# Fitting a nanobody to a Hyphomicrobiales response regulator

A phenylalanine on a helix offers the only aromatic ring in a patch otherwise made largely of leucines, valines and small residues. That patch belongs to our target, a response regulator from Hyphomicrobiales, and the binder is a 114-residue nanobody. Every structure and outcome here comes from a computational model, so treat the effects as plausible predictions that have not been measured.

Target sequence: MNVRVLIVEDEFLIGLEISGQLADAGYAVVGPAPSVADALKLVSSPGCDMALLDVNLGSESSAPVAAALKARAIPFVVLSGYRERSLAGDFNGAEILGKPFRSADLLVACKRCIEGTADPR

Starting nanobody: QVQLVESGGGLVQAGGSLRLSCAASGSISSLAIRGWYRQAPGKQRELVAAINGKGETKYADSVKGRFTLSRDNAKNTVYLQMNSLKPEDTAVYYCNVLWVGFYWGQGTQVTVSS

Structure prediction before any mutation:
């Protein structure tokens, strides 16, 4: 029973690196989806248990993906550049992982994200 | 439900060439990343080459200029042309597809003798 992690990221190398790190840690990878449209398709089918969501996907914001995830009660971690201020709107309440991040920090964020939903105590 | 069939591995002398093929059976999203990884004994699996749905490619630094990844969408196949092979390229080579999960081939052995 592998936790399914949707990766929403438009940069090829970053998406590929995250995918490998998650798979090595035993997560089931969904994506990487490089656009809002592609991510929304994956949120619908096959779905995911959590997501890693880059704030910007080239020229578009990933806010619509955040909204879709919230509507389905799917938790997510926001991947944000060092220049990002406090995020608001559809990103509100999500843990923020600053780019660049180490693989260890990524895995801690994923574990923290899932523990909030997968093990209700 | 994707199955990957690899071919083209074998034994070759240093400086030689091999061409690996990875045919996919079943439906693959046009957005899927296709590629090749390799694993030498006692080492971690490493990326060799990958191509995304837009045709962007990534190569490991150790193979740049020697290896070329290509695809034939009509045959649902990716190829890895390996030129100027070195003994350090000796490994089991795995093709993969990444979209909803990592799908892996069974691996094909490449052995480069000095």
């Amino acid at each position: 029973m592998n936790v399914r992690v949707l990766i929403v990221e438009d940069e090829f190398l970053i998406g590929l690196e995250i995918s490998g790190q998650l798979a090595d840690a035993g997560y089931a990878v969904v994506g990487p989806a490089p656009s809002v449209a592609d991510a929304l398709k994956l949120v619908s089918s096959p779905g995911c248990d959590m997501a890693l969501l880059d704030v910007n996907l080239g020229s578009e914001s990933s806010a619509p993906v955040a909204a879709a995830l919230k509507a389905r009660a799917i938790p997510f971690v926001v991947l944000s550049g060092y220049r990002e201020r406090s995020l608001a709107g559809d990103f509100n309440g999500a843990e923020i992982l600053g780019k660049p991040f180490r693989s260890a920090d990524l895995l801690v964020a994923c574990k923290r994200c899932i523990e909030g939903t997968a093990d209700p105590r | 439900q994707v199955q990957l069939v690899e071919s083209g591995g074998g034994l070759v002398q240093a400086g030689g060439s091999l061409r690996l093929s990875c045919a996919a059976s079943g439906s693959i999203s046009s957005l899927a990343i296709r590629g090749w990884y390799r694993q030498a004994p006692g080492k971690q699996r490493e990326l060799v080459a990958a191509i995304n749905g837009k045709g962007e490619t990534k190569y490991a630094d150790s193979v740049k200029g020697r290896f070329t990844l290509s695809r034939d969408n009509a045959k649902n196949t990716v190829y890895l042309q390996m030129n100027s092979l070195k003994p350090e390229d000796t490994a089991v080579y795995y093709c993969n597809v990444l979209w909803v999960g990592f799908y892996w081939g069974q691996g094909t052995q490449v052995t480069v003798s000095s």

Residues are numbered sequentially along each chain, not by an antibody scheme. The ring is the target's Phe12, and at the start it is flanked by the binder's Ile33, from the CDR1 loop, and Asn52, Glu56 and Lys58, from CDR2. The binder's CDR3 runs along target Val29 to Pro32, making backbone hydrogen bonds, and also reaches the helix at Ser19, Gly20 and Ala23. Each trial edits the working design, the best so far, and is compared with it.

## Trial 1: Isoleucine at 52

With isoleucine in place of Asn52 in CDR2, the nanobody is a far poorer predicted binder. The asparagine rests against target Phe12, and a hydrophobic side chain might seem a natural partner for that ring. Yet the variant cannot be placed reliably on the target. Perhaps the branched isoleucine fits badly, or the loop needs the polar amide. Asn52 stays.

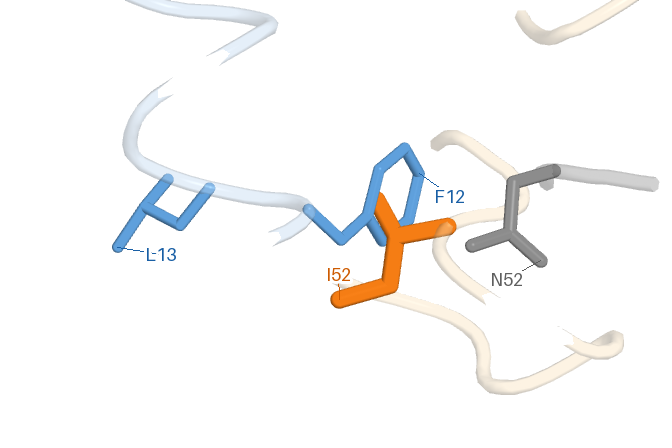
Isoleucine (orange) in place of Asn52 (gray), with the variant laid onto the earlier design's pose and target Phe12 and Leu13 in blue. Each close-up shows one of several predicted models, with close polar atoms joined by dashes; the text counts only contacts that most of the models share.

## Trial 2: Asparagine at 100

Asparagine in place of Val100, in CDR3, comes out ahead in the prediction. The valine leans on target Pro46. The asparagine instead lies against target Val30 and hydrogen-bonds to the backbone of Gly31 through both its own backbone and its side chain. Glycine leaves its backbone accessible, which probably makes an amide a good partner.

Elsewhere, binder Ala50 meets target Phe12, and binder Leu98 trades target Val29 for Leu16. The binder's Ile33 leaves target Pro32, and its Trp99 gives up a backbone bond to Gly31. Asn100 enters the working design.

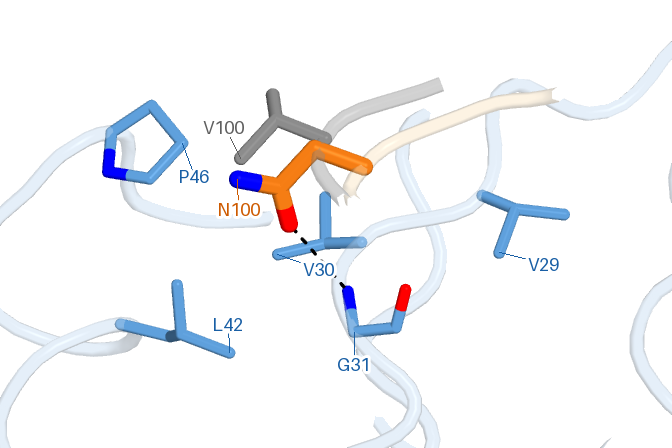
Asparagine in place of Val100, with target Val29, Val30, Gly31, Leu42 and Pro46.

## Trial 3: Lysine at 98

The modelled interface deteriorates sharply with lysine in place of Leu98. This CDR3 leucine sits among target Leu16, Ser19 and Pro32, whereas the lysine variant finds no dependable binding position. A long, charged side chain is probably hard to house in such a confined, mostly nonpolar spot, and the edit is dropped.

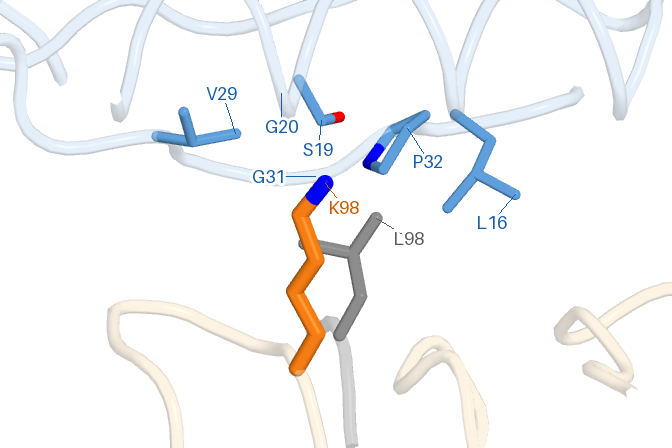
Lysine in place of Leu98, with target residues including Leu16, Ser19 and Pro32.

## Trial 4: Serine at 100

Serine in place of Asn100 scores below the working design. It touches target Pro46, as valine did, and loses the Val30 contact and the hydrogen bonds to Gly31. Binder Ile33 and Trp99 pick up target Pro32 and Asp38 respectively, but binder Leu98 and Phe102 lose contacts along the helix. Although polar, serine may be too short to stand in for the amide, so Asn100 remains.

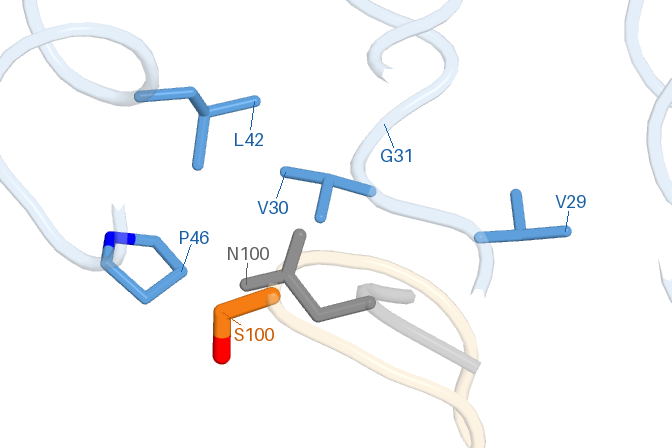
Serine in place of Asn100, near target Val30, Gly31 and Pro46.

## Trial 5: Histidine at 102

Histidine in place of Phe102, in CDR3, comes out far behind in the prediction. Phenylalanine covers target Ser19, Gly20 and Ala23, small residues that leave room for a ring to lie against the helix. Histidine only grazes Ser19 and Gly20. Its smaller, more polar ring appears to cover this surface poorly, and Phe102 is kept.

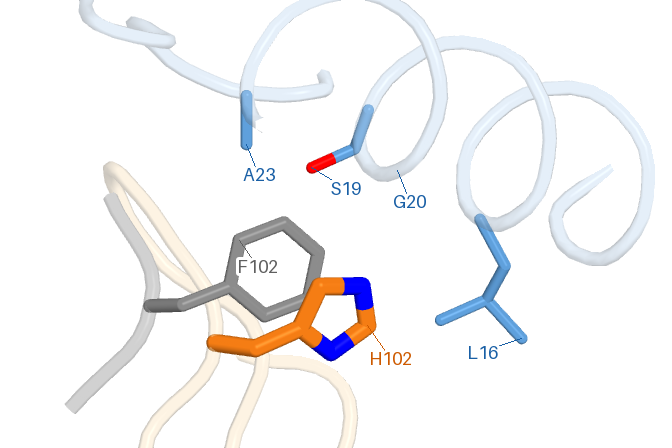
Histidine in place of Phe102, beside target Leu16, Ser19, Gly20 and Ala23.

## Trial 6: Methionine at 52

Putting methionine in place of Asn52 gives a much poorer predicted binder. Where asparagine sits against target Phe12, methionine yields no trustworthy arrangement of the complex. It is flexible and unbranched, so branching alone cannot account for both this result and isoleucine's. Loss of the compact polar amide is a likelier common cause, and the asparagine stays.

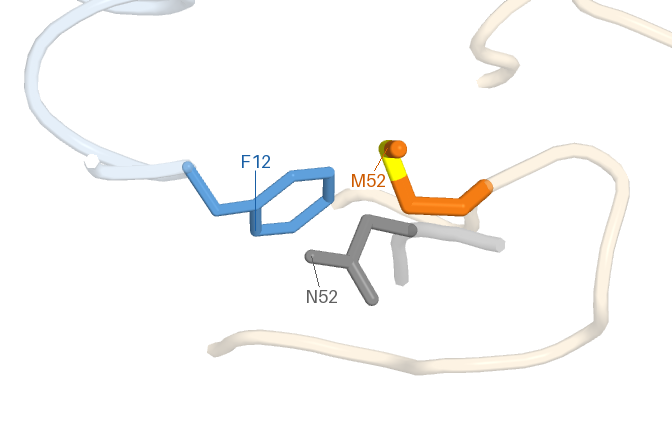
Methionine in place of Asn52, with target Phe12.

## Trial 7: Leucine at 99

With leucine in place of Trp99, the variant scores far below the working design. The CDR3 tryptophan spans target Gly31, in a loop, and Leu42, on a helix. With leucine, the model is unsure where the nanobody sits. Hydrophobic character alone seems insufficient without the reach of the broad indole ring, and Trp99 is retained.

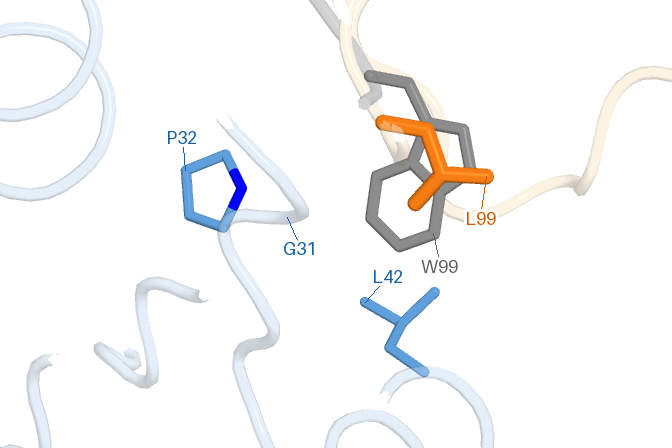
Leucine in place of Trp99, with target Gly31, Pro32 and Leu42.

## Trial 8: Phenylalanine at 51

Phenylalanine in place of Ile51, in CDR2, falls far behind in the prediction and is discarded. The isoleucine makes only marginal contact with target Phe12, yet the variant has no reliable placement. The interface contacts do not explain this. The position usually faces a nanobody's core, where a larger ring could disturb the loop.

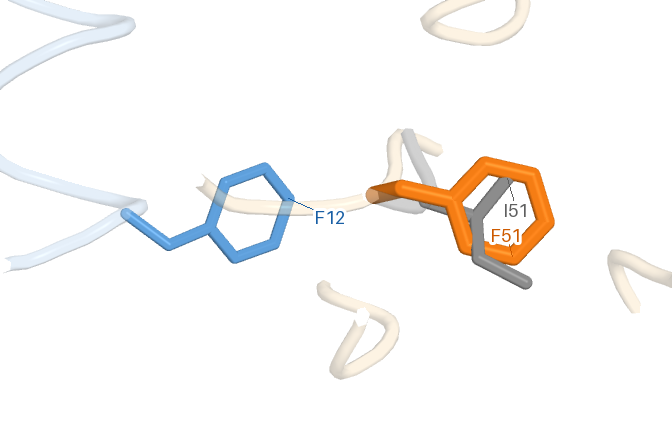
Phenylalanine in place of Ile51, laid onto the earlier design's pose, with target Phe12.

## Trial 9: Tyrosine at 98

Tyrosine in place of Leu98 makes the nanobody a far poorer predicted binder. The leucine's contacts with target Leu16, Ser19 and Pro32 give way to an uncertain complex. Tyrosine and lysine are both longer and more polar than leucine, so either crowding or the burial of a polar group could be responsible. The working design is unchanged.

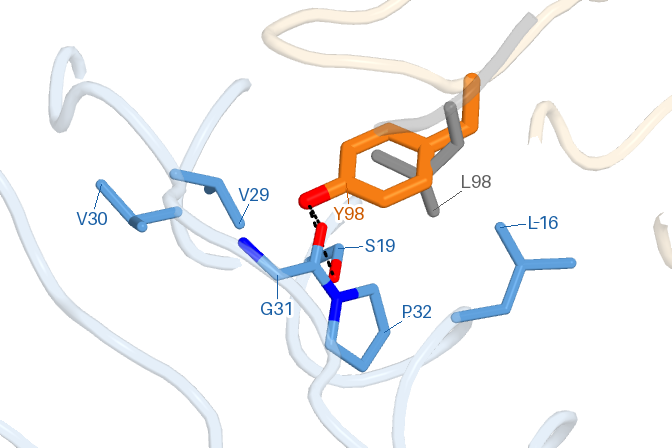
Tyrosine in place of Leu98, with target residues including Leu16, Ser19 and Pro32.

## Trial 10: Phenylalanine at 100

With phenylalanine in place of Asn100, the modelled interface deteriorates greatly. The ring reaches both Val30 and Pro46 on the target, but the hydrogen bonds to Gly31 disappear. Binder Ile33 regains target Pro32, while binder Leu31 loses target Pro34. Valine, serine and phenylalanine all lack asparagine's bonds to Gly31, suggesting that these matter more here than nonpolar contact. Asn100 stays.

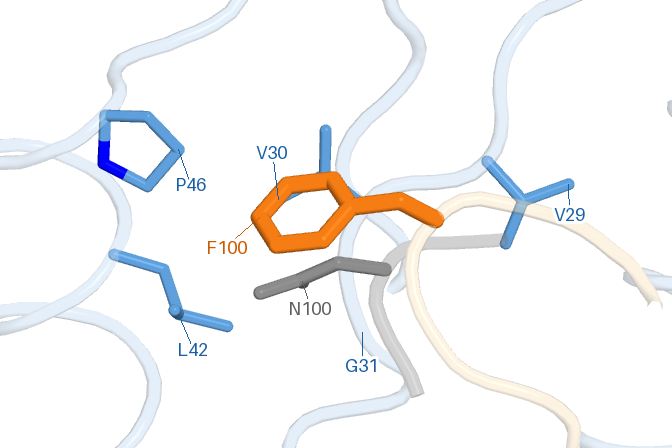
Phenylalanine in place of Asn100, near target Val30, Gly31 and Pro46.

## Trial 11: Phenylalanine at 57

Phenylalanine in place of Thr57, in CDR2, comes out about level in the prediction. Old and new residues alike merely brush target Phe12. The side chain probably points away from the interface, where extra bulk makes little difference. The edit is not carried forward.

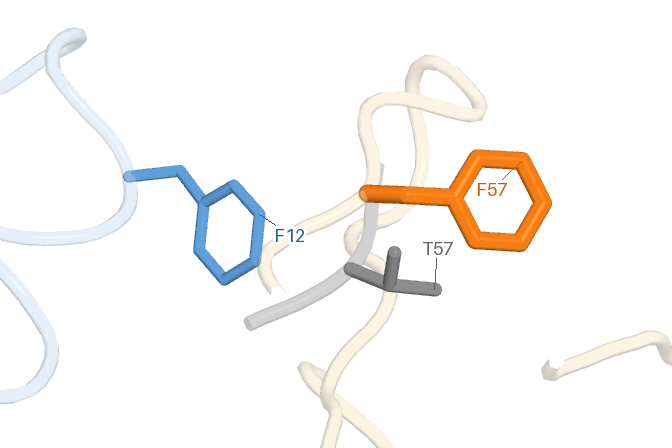
Phenylalanine in place of Thr57, with target Phe12.

## Trial 12: Alanine at 98

With alanine in place of Leu98, the nanobody is a far better predicted binder. Leucine presses against target Leu16, Ser19 and Pro32, while alanine only skims these and Gly31. Next door, binder Trp99 gains contact with target Pro32, although binder Ala50 and Glu56 ease away from target Phe12.

Added contact hardly explains so large a gain. Taken with lysine and tyrosine, the result suggests that space is tight, and that a small side chain lets CDR3 settle more comfortably. Ala98 joins Asn100 in the working design.

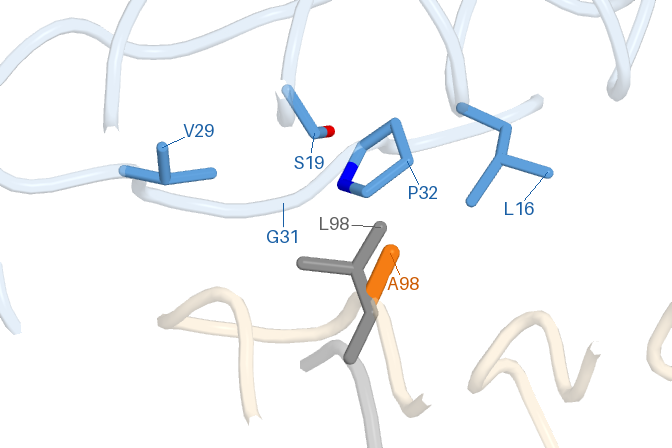
Alanine in place of Leu98, with target Leu16, Ser19, Val29, Gly31 and Pro32.

## Trial 13: Phenylalanine at 50

Phenylalanine in place of Ala50, in CDR2, scores far below the working design. The alanine lies just within reach of target Phe12, Leu13 and Leu16, a hydrophobic cluster that could in principle welcome a ring. The variant, however, has no convincing position on the target. The gap is probably too narrow, and Ala50 remains.

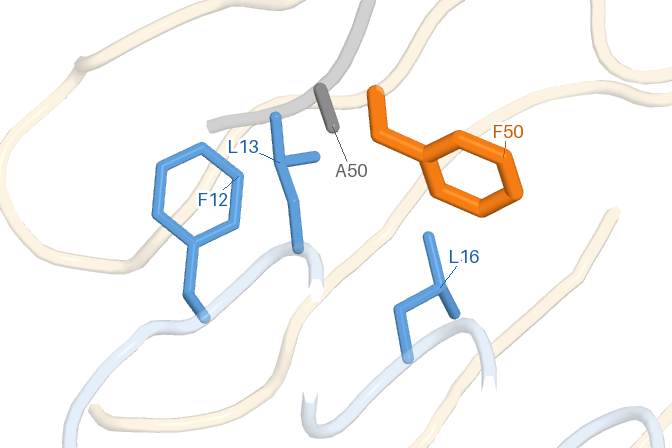
Phenylalanine in place of Ala50, with target Phe12, Leu13 and Leu16.

## Trial 14: Tyrosine at 31

Tyrosine in place of the binder's Leu31, in CDR1, comes out behind in the prediction. Leucine rests on target Pro34 and Asp38, whereas tyrosine keeps only a faint touch on Asp38. Its hydroxyl could bond to an aspartate, but no such bond appears. The rigid ring seems to fit this edge less well, so leucine is kept.

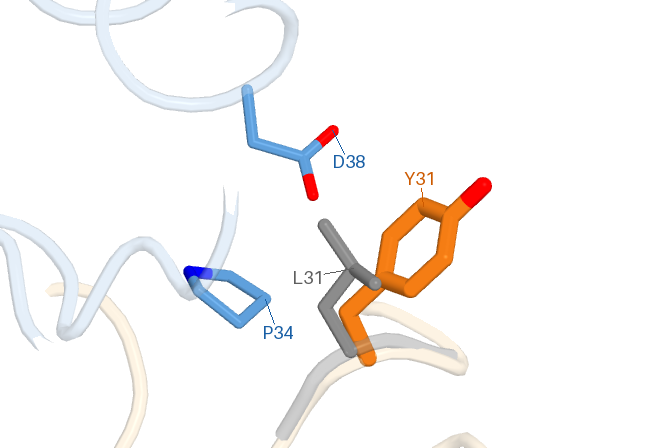
Tyrosine in place of Leu31, beside target Pro34 and Asp38.

## Trial 15: Phenylalanine at 33

The modelled interface deteriorates severely with phenylalanine in place of Ile33, in CDR1. The ring keeps isoleucine's contacts with target Phe12 and Leu16 and adds Pro32, while binder Ala50 closes in on Phe12 again. These contacts do not explain the decline, though the added bulk may strain the fit. Ile33 stays.

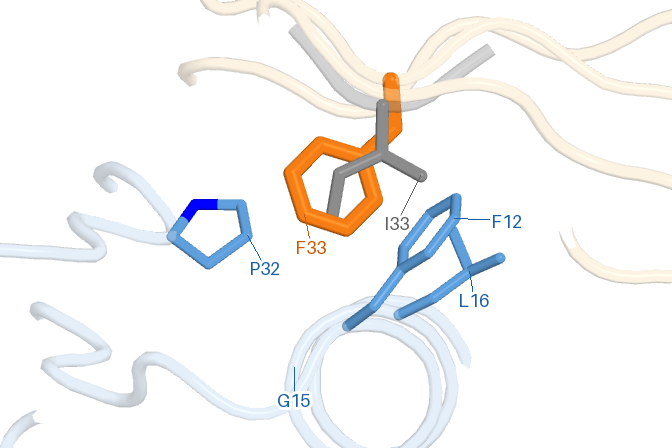
Phenylalanine in place of Ile33, with target Phe12, Gly15, Leu16 and Pro32.

## Trial 16: Valine at 52

Valine in place of Asn52 scores far below the working design. It still touches target Phe12, but the nanobody shifts. Binder Tyr37 and Trp99 form hydrogen bonds to the backbones of target Leu16 and Gly31 respectively, and binder Leu47 meets target Leu13. In exchange, binder Leu31 leaves target Pro34 and Asp38, and binder Lys58 leaves Phe12.

Valine is close to asparagine in size, which again points to the amide, perhaps as a support for the shape of CDR2. Asn52 is retained.

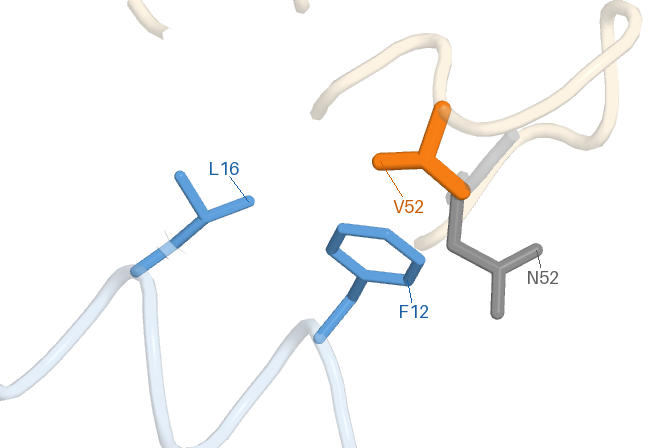
Valine in place of Asn52, with target Phe12 and Leu16.

## The resulting design

The best design overall comes from trial 12, with alanine in place of Leu98 and asparagine in place of Val100. It is a far better predicted binder than the starting nanobody, and its interface is modelled with confidence.

Final sequence: QVQLVESGGGLVQAGGSLRLSCAASGSISSLAIRGWYRQAPGKQRELVAAINGKGETKYADSVKGRFTLSRDNAKNTVYLQMNSLKPEDTAVYYCNVAWNGFYWGQGTQVTVSS

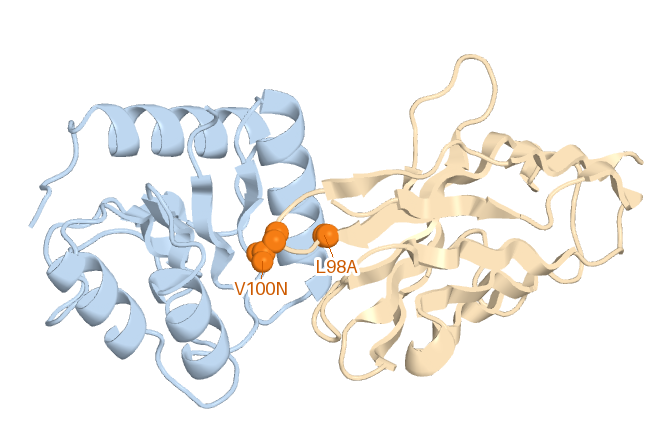
The whole final complex, with the target pale blue, the binder pale orange and the side chains that differ from the start as orange spheres.

## What this target wants from a binder

The predictions favor a CDR3 that hydrogen-bonds to the target's backbone, with binder Asn100 engaging target Gly31 and binder Gly101 pairing with target Val29. They favor large aromatics on either side: Trp99 over the target's Gly31, Pro32 and Leu42, and Phe102 along its helix from Leu16 to Ala23. At binder position 98, small alanine does best of the residues tried.

Around target Phe12, Leu13 and Leu16, the modelled interface rests on the binder's Ile33, Leu47, Asn52 and Lys58, though Leu47 and Lys58 are untested. The preference is for an aliphatic side chain at 33, a small one at 50 and a polar amide at 52. At the edge, binder Leu31 suits target Pro34 and Asp38 better than tyrosine does.

In the binder, the predictions argue against hydrophobic replacements at 52, long side chains at 98, losing the amide at 100, and shrinking the side chains at 99 or 102. They also give no reward for extra bulk near the target's Phe12: phenylalanine is neutral at binder position 57 and very costly at 33, 50 and 51.